Researcher: The site centres on a loop histidine, the one that typically coordinates the cobalt of vitamin B12 in this protein family. The target is a cobalamin B12-binding domain-containing protein from Actinomycetes: MTTFRDSDLDRPGEAPGSAGRVLVAKIGLDGHDVGAKYVARLLRDSGFEVVYLGIRQRVEAVVRAAIDENVDIVGLSILSGSHVALVERVCALLAEEDDDPPPVVVGGVIPPEDHQALKELGVRAIFNAGTSPEQMVDVMRRLVIDPDAVAAGEP

The starting binder is an antibody Fv, numbered sequentially along each chain: VH: QVQLQQSGPRLVRPSQTLSLTCAISGDSKSADRDSWSWIRQSPSRGLEWLGRTYLDGKTQNDYAVSVKSRITVNPDTSRNQFTLQLNSVTPEDTALYYCARFTESETAFDIWGQGTLVTVSS VL: QSALTQPASVSGSPGQSITISCTGTSSDDRFLLFASWYQQHPDKAPKVLLYEDDNLASGVSSRFSGSKSGNTASLTISGLQAEDQADYHCSSLGPFNTTVFGGGTKLTVL

Predicted structure:
Amino acid sequence: MTTFRDSDLDRPGEAPGSAGRVLVAKIGLDGHDVGAKYVARLLRDSGFEVVYLGIRQRVEAVVRAAIDENVDIVGLSILSGSHVALVERVCALLAEEDDDPPPVVVGGVIPPEDHQALKELGVRAIFNAGTSPEQMVDVMRRLVIDPDAVAAGEP
Amino acid sequence: QVQLQQSGPRLVRPSQTLSLTCAISGDSKSADRDSWSWIRQSPSRGLEWLGRTYLDGKTQNDYAVSVKSRITVNPDTSRNQFTLQLNSVTPEDTALYYCARFTESETAFDIWGQGTLVTVSS
Amino acid sequence: QSALTQPASVSGSPGQSITISCTGTSSDDRFLLFASWYQQHPDKAPKVLLYEDDNLASGVSSRFSGSKSGNTASLTISGLQAEDQADYHCSSLGPFNTTVFGGGTKLTVL
Repeated sequence: MTTFRDSDLDRPGEAPGSAGRVLVAKIGLDGHDVGAKYVARLLRDSGFEVVYLGIRQRVEAVVRAAIDENVDIVGLSILSGSHVALVERVCALLAEEDDDPPPVVVGGVIPPEDHQALKELGVRAIFNAGTSPEQMVDVMRRLVIDPDAVAAGEP
Repeated sequence: QVQLQQSGPRLVRPSQTLSLTCAISGDSKSADRDSWSWIRQSPSRGLEWLGRTYLDGKTQNDYAVSVKSRITVNPDTSRNQFTLQLNSVTPEDTALYYCARFTESETAFDIWGQGTLVTVSS
Repeated sequence: QSALTQPASVSGSPGQSITISCTGTSSDDRFLLFASWYQQHPDKAPKVLLYEDDNLASGVSSRFSGSKSGNTASLTISGLQAEDQADYHCSSLGPFNTTVFGGGTKLTVL
């Protein structure tokens, strides 16, 4: 084992027993949680600590939980058609609360024409029906280590 | 007790649209948390989930990647039913078609229709 | 197209226990999560037996039990009876509100 200084011990995702802490929430009027429940279980089985807020969360509650729980990633699951506006509000509120906010990722039925708008808002990854569970886990691991990373492949 | 009753033609010609209806009857007080799917069964592929709809008038449908370009599931809340439309069928779409309720409380298909064997043949 | 691998057939004698496996087979086809099991007699619709890996559905005999280890789910039938002769299907949730099924297993009771 190599001896490290205290500053050298700051290695997210390398901590014993932890791949990182991820918030998973469904925001807006979406009343169905099967997709978010799936993602939460997948991430837990992959070594992440998951803060799961459930359905119909207000944007303000999501942001408060993300800050209070000191999450590494904010994951938004959306089945409704209001995704760009809701994501914009989440990103704006996170930036108001933290000068180095956690990266935001989005999953769900996202039309291809909205991908560029989401990227311009700062979304680091978009997960859709073509995204494999292994790809999702790999992207999340990279984002814990390097929050400014852009996912390989689509988006 | 919730029951699902299927109807629709049993013979469809290639290139046509397969259309089936599933009528929902009985006590459906948990409809807010449930979704309604079409699943088909063939000897070569077994059970295959095709897609789902929500009878809430606002949640987008989900479709299997394999049929996404050809499928539509239409909710009809006024008649408490939903339909399957599968366009441009081929003989490989010959199968026994089921509608089924997916309950989020059990994360499973707990109620199934009786099944409709649809043959696609010229 | 089956995303989950099940044995094509299994057999057992009355009174014995048998186990049917269900395994995810590729990165696109799942980590096996929220497994459920369905029994299907000839000319009948499937009937749910187990959900969320190991929970017994309402009205189902406790002779049926489920487990999951890693990417493999298992259905065990103890005290095998003639009426257990049927096809058995496993399923898993997938991402984005999808569902996948295994290829099915024919159980013969000898």

Modeller: Every binding verdict comes from a predicted interface, so structures and outcomes alike are computed, not measured. The heavy chain meets that histidine, target His32, and its neighbours. The light chain covers the target helix carrying Tyr38 and Arg41.

Researcher: Do heavy D34V and T107V, with light L33V and P95S, weaken or strengthen binding?

Modeller: They strengthen predicted binding and are kept. The shorter light Val33 still lies against target Tyr38 but trades Leu42 for Arg41. Light Ser95 lets go of target Pro133, heavy Val107 loses a hydrogen bond to target Lys37, and heavy position 34 stays peripheral. These contacts don't readily explain the gain.

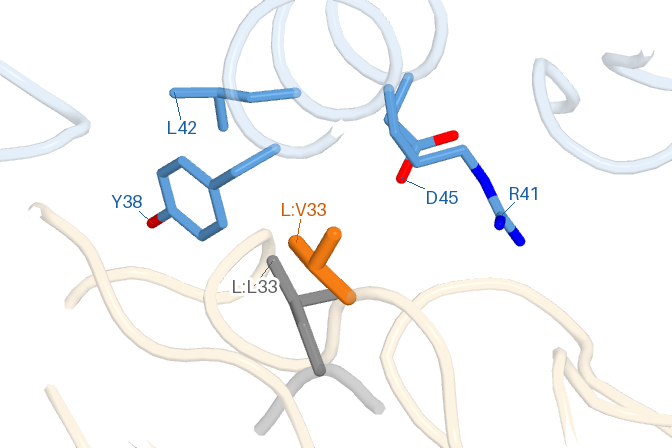
Light L33V, with the old side chain gray, the new one orange, and target Tyr38, Arg41, Leu42 and Asp45 blue. The close-ups each come from a single predicted structure, whose polar contacts are dashed; some don't hold up in repeat predictions, and the text doesn't count them.

Researcher: Is binding preserved, improved or reduced after heavy Q60R with light F34L and G94K?

Modeller: Improved, in the prediction, and all are carried forward. The backbone of light Lys94 hydrogen-bonds to target Tyr38, light Leu34 keeps the packing against target Lys37 and Arg41, and heavy Arg60 only grazes target Leu79. The binder shifts, letting heavy Arg33 bond to the backbone of target Gly31 and light Arg30 pair with target Glu134. These polar links may account for the gain.

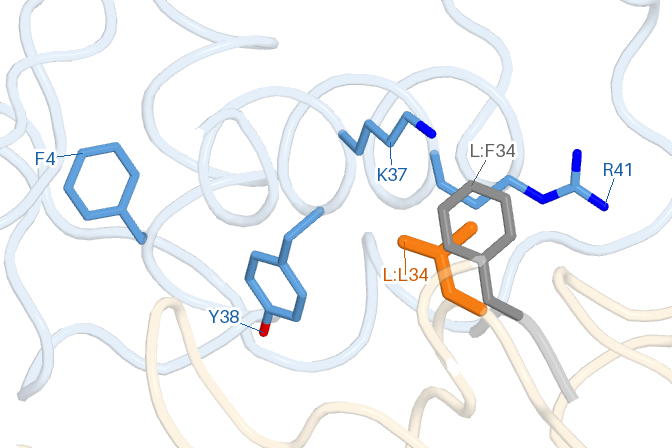
Light F34L beside target Lys37, Tyr38 and Arg41.

Researcher: Better, worse or a tie for heavy R33G with light R30K, V33W and F96L?

Modeller: Far worse, as modelled. No reliable placement emerges, so the new contacts are unknown. Glycine cannot make the salt bridge from heavy Arg33 to target Asp33, and tryptophan might crowd the target helix, but the cause is unresolved.

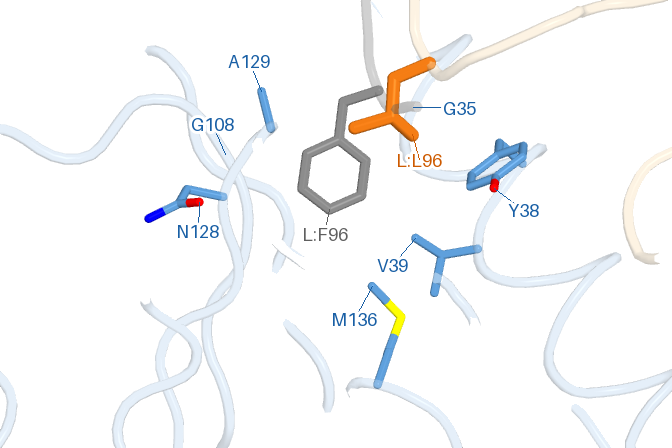
Light F96L with target Gly35, Tyr38, Val39 and Met136.

Researcher: True or false: light L32H and S95M cost some binding.

Modeller: True, a loss is predicted. Light His32 gains a hydrogen bond to target Asp45, and light Met95 reaches target Tyr38, Pro133 and Met136. However, the binder moves, breaking the bonds from heavy Arg33 to target Gly31 and light Lys94 to target Tyr38. The added contacts may not repay that displacement.

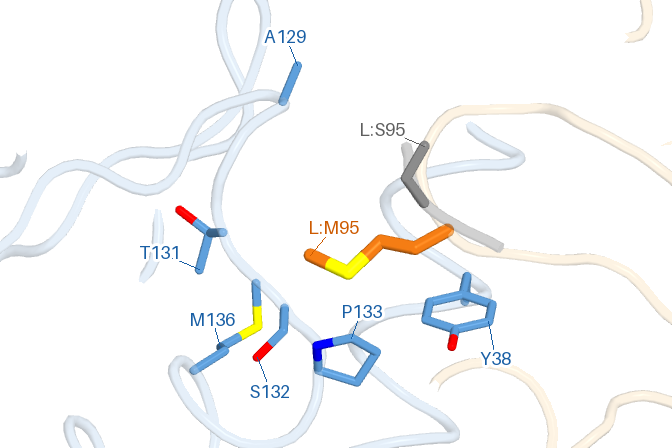
Light S95M among target Tyr38, Ser132, Pro133 and Met136.

Researcher: Would heavy K58R and E104D with light F31M outcompete the best design so far?

Modeller: Plausibly not; they are predicted to be evenly matched, and the variant is set aside. The shorter heavy Asp104 loses target His32 but keeps its bond to the backbone of target Asp33. Light Met31 still covers target Leu42 and Pro133, while heavy position 58 stays unengaged. The salt bridge from light Arg30 disappears without a net penalty.

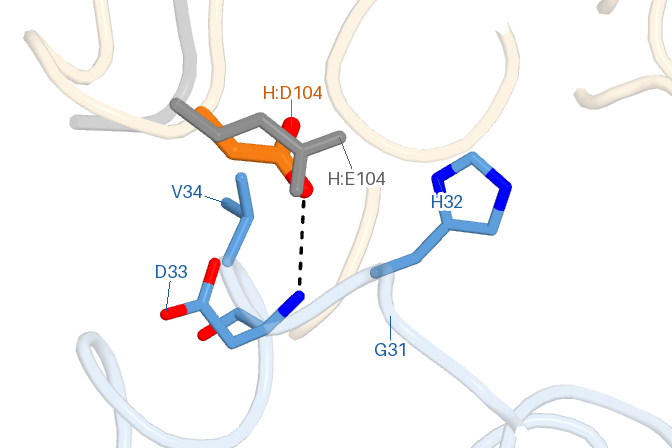
Heavy E104D beside target Gly31, His32, Asp33 and Val34.

Researcher: Is the combination of heavy R33H, Y54K and F102Y with light L93T beneficial, detrimental or neutral?

Modeller: Strongly detrimental to computed binding. Heavy His33 loses arginine's links to target Gly31 and Asp33, and light Thr93 leaves target Val34. Heavy Lys54 gains a hydrogen bond to target His32, but in the shifted complex heavy Glu104 loses its bonds to target His32 and Asp33. A looser hold on this loop is the likely cost.

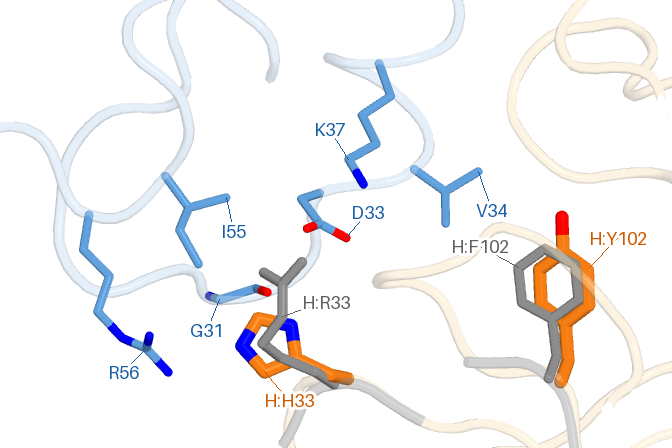
Heavy R33H and F102Y with target Gly31, Asp33, Val34 and Arg56.

Researcher: Do heavy G57L and E104D weaken or strengthen binding?

Modeller: They are predicted to strengthen it, and both stay. Where glycine had no lasting contact, heavy Leu57 rests against target Asp30, His32 and Leu79. Heavy Asp104 bonds to the backbone of target Asp33 and Val34, and heavy Asp32 gains hydrogen bonds to target Gly31. Leucine plausibly fills an empty space, though neither mutation appears alone.

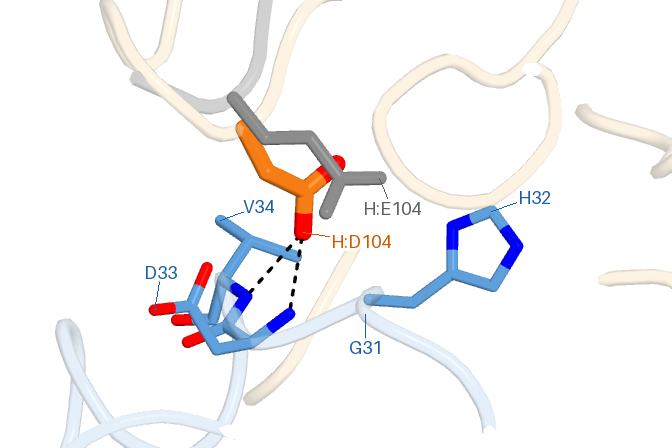
Heavy E104D against the target stretch from Gly31 to Val34.

Researcher: Is binding preserved, improved or reduced with heavy T59I and light L32Y?

Modeller: Sharply reduced, by prediction. Heavy Thr59 both touches target Leu79 and hydrogen-bonds to its backbone; isoleucine, lacking the hydroxyl, does neither. Light Tyr32 finds no stable partner, and heavy Asp32 and Arg33 lose their bonds to target Gly31. The threonine may help position the heavy chain.

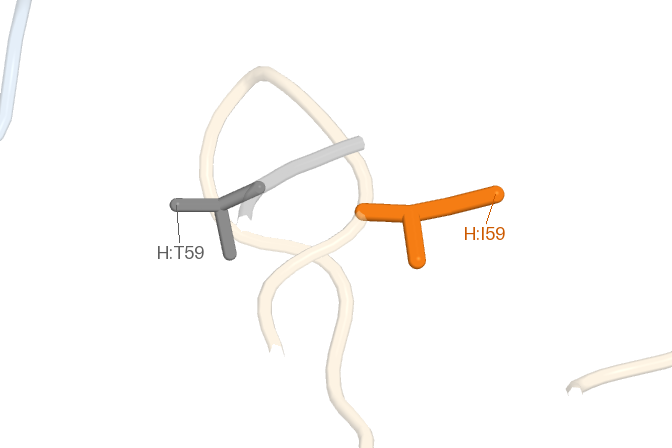
Heavy T59I, with the old binder laid onto the new pose and no target residue close enough to draw.

Researcher: How would you tag heavy R33Q with light F96N: better, worse or tie?

Modeller: Worse in predicted binding. Neutral heavy Gln33 gives up the salt bridge to target Asp33 and only brushes target His32. Light Phe96 nestles among target Val39, Gly108, Phe127 and Met136, whereas the smaller, polar asparagine rests only on target Ala129. Either loss could contribute.

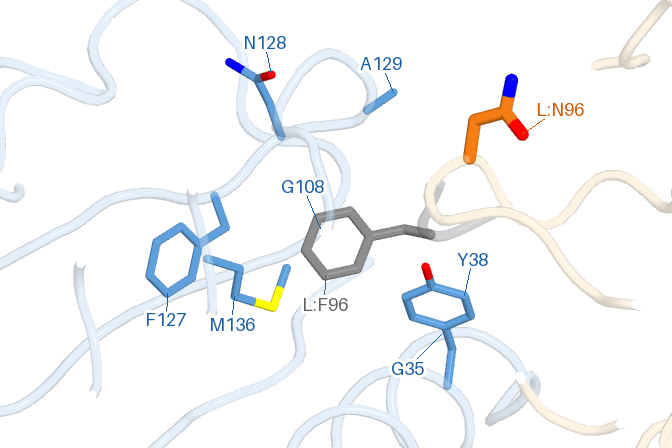
Light F96N with target Gly108, Phe127, Ala129 and Met136.

Researcher: True or false: heavy F102L with light S95G and F96P costs binding.

Modeller: False; modelled binding is retained, though the variant isn't adopted. Light Pro96 abandons the phenylalanine's pocket for target Tyr38, light Gly95 leaves target Ala129, and heavy Leu102 draws back from target Val34. The contacts don't explain the tie. It does suggest that light Phe96 is replaceable, which casts more suspicion on losing heavy Arg33 in the previous variant.

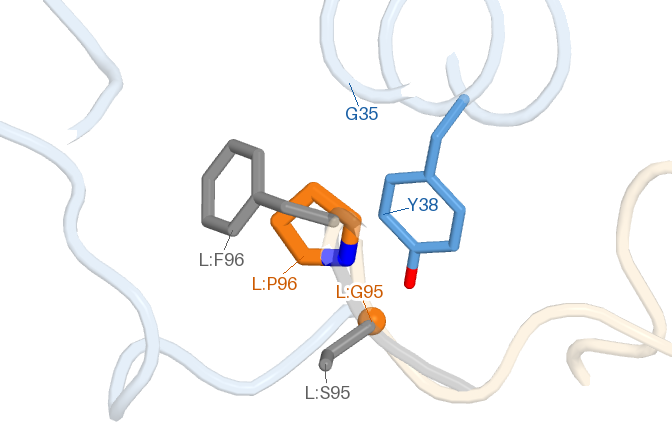
Light F96P and S95G near target Gly35 and Tyr38, with the old binder laid onto the new pose.

Researcher: Would heavy R33L and L57F with light S27W and F31I outcompete the best design so far?

Modeller: No, the variant is expected to lose by a wide margin. Heavy Leu33 touches target Gly31 and His32 but cannot pair with target Asp33. Heavy Phe57 loses leucine's contacts, perhaps because the ring fits poorly, and heavy Asp32 comes away from target Gly31. Light Ile31 keeps its position's packing and adds target Glu134, which light Trp27 scarcely reaches, so the damage probably lies on the heavy side.

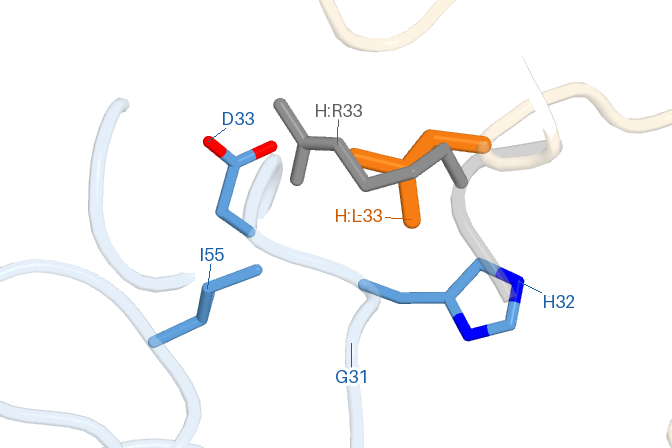
Heavy R33L beside target Gly31, His32, Asp33 and Ile55.

Researcher: Choose a label for heavy S105E with light F31L: beneficial, detrimental or neutral.

Modeller: Neutral, as predicted, and neither is kept. Heavy Glu105 bonds to target Lys37 through its own backbone, without forming a salt bridge. Light Leu31 holds target Pro133 but loses Leu42. Gains and losses may roughly cancel.

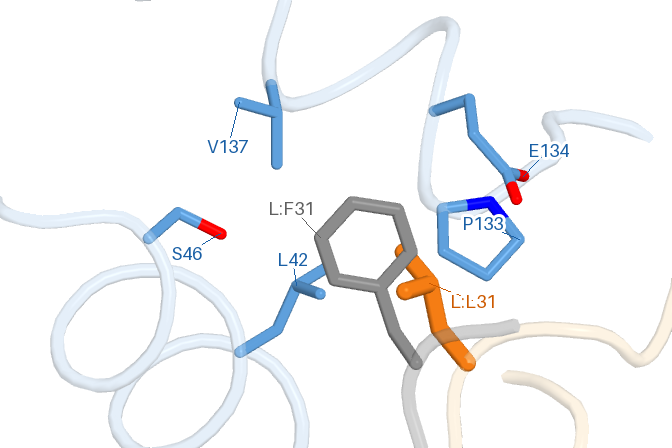
Light F31L with target Leu42, Pro133 and Glu134.

Researcher: Do heavy D32H and V107Y weaken or strengthen binding?

Modeller: They greatly weaken predicted binding. Heavy His32 loses aspartate's salt bridge to target Arg56 and the hydrogen bonds to target Gly31 and His32. Heavy Tyr107 bonds to target Asp33, while heavy Arg33 loses its salbridge partner in that same residue. The bulky tyrosine may compete with the arginine, though the histidine alone could unseat the loop.

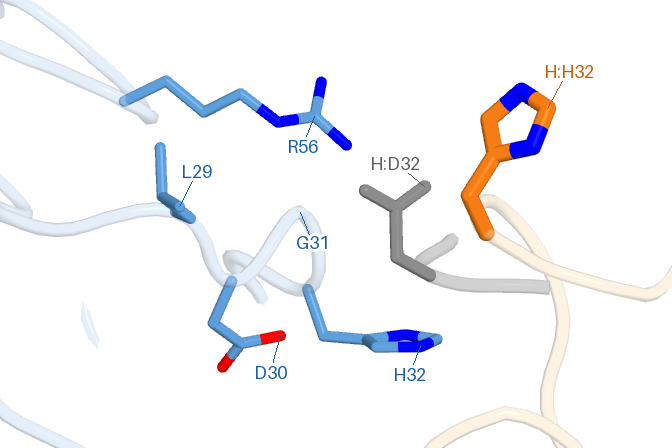
Heavy D32H with target Asp30, Gly31, His32 and Arg56.

Researcher: Is binding preserved, improved or reduced after heavy L57I with light D28I, V33E and L34F?

Modeller: Reduced, according to the prediction. Light Glu33 keeps valine's packing but brings a negative charge near target Asp45, which may repel it. Heavy Ile57 no longer reaches target Asp30. Light Phe34 adds contact with target Tyr38, and light Ile28 stays at the fringe.

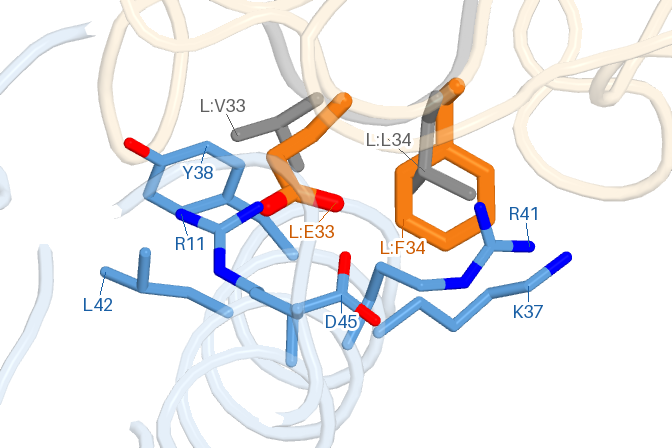
Light V33E and L34F beside target Lys37, Tyr38, Arg41 and Asp45.

Researcher: Which design is best overall?

Modeller: The one carrying heavy D34V, G57L, Q60R, E104D and T107V with light L33V, F34L, G94K and P95S. It is predicted to bind far better than the start, with a confidently modelled interface: VH: QVQLQQSGPRLVRPSQTLSLTCAISGDSKSADRVSWSWIRQSPSRGLEWLGRTYLDLKTRNDYAVSVKSRITVNPDTSRNQFTLQLNSVTPEDTALYYCARFTDSEVAFDIWGQGTLVTVSS VL: QSALTQPASVSGSPGQSITISCTGTSSDDRFLVLASWYQQHPDKAPKVLLYEDDNLASGVSSRFSGSKSGNTASLTISGLQAEDQADYHCSSLKSFNTTVFGGGTKLTVL

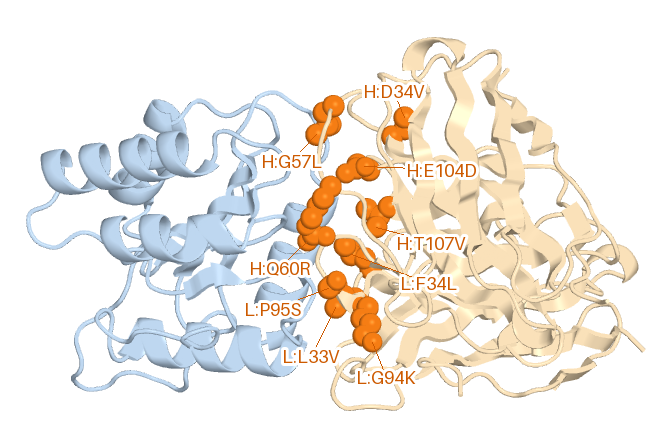
The final complex, with the target pale blue, the binder pale orange and side chains that differ from the start as orange spheres.

Researcher: What does this target want from a binder?

Modeller: The mutations come in groups, so preferences at single positions are inferences. Chiefly, the predictions favor a close, charge-matched hold around target His32: an acid at heavy 32 for target Arg56, and arginine at heavy 33 for target Asp33. Every variant replacing that arginine fares worse. They also favor leucine at heavy 57 against target His32 and Leu79, threonine at heavy 59 for the backbone of target Leu79, and an acid at heavy 104 for the backbone of target Asp33.

Along the target helix, they favor modest hydrophobic side chains at light 33, 34 and 93, flanked by light Glu52, Asp53 and Lys68 pairing with target Lys37, Arg41 and Asp45 respectively. Light 31 and 96 tolerate some substitution despite their packing. The predictions argue against an acid at light 33, large rings at heavy 57 or 107, and extra contacts that come at the expense of the bonds around target His32.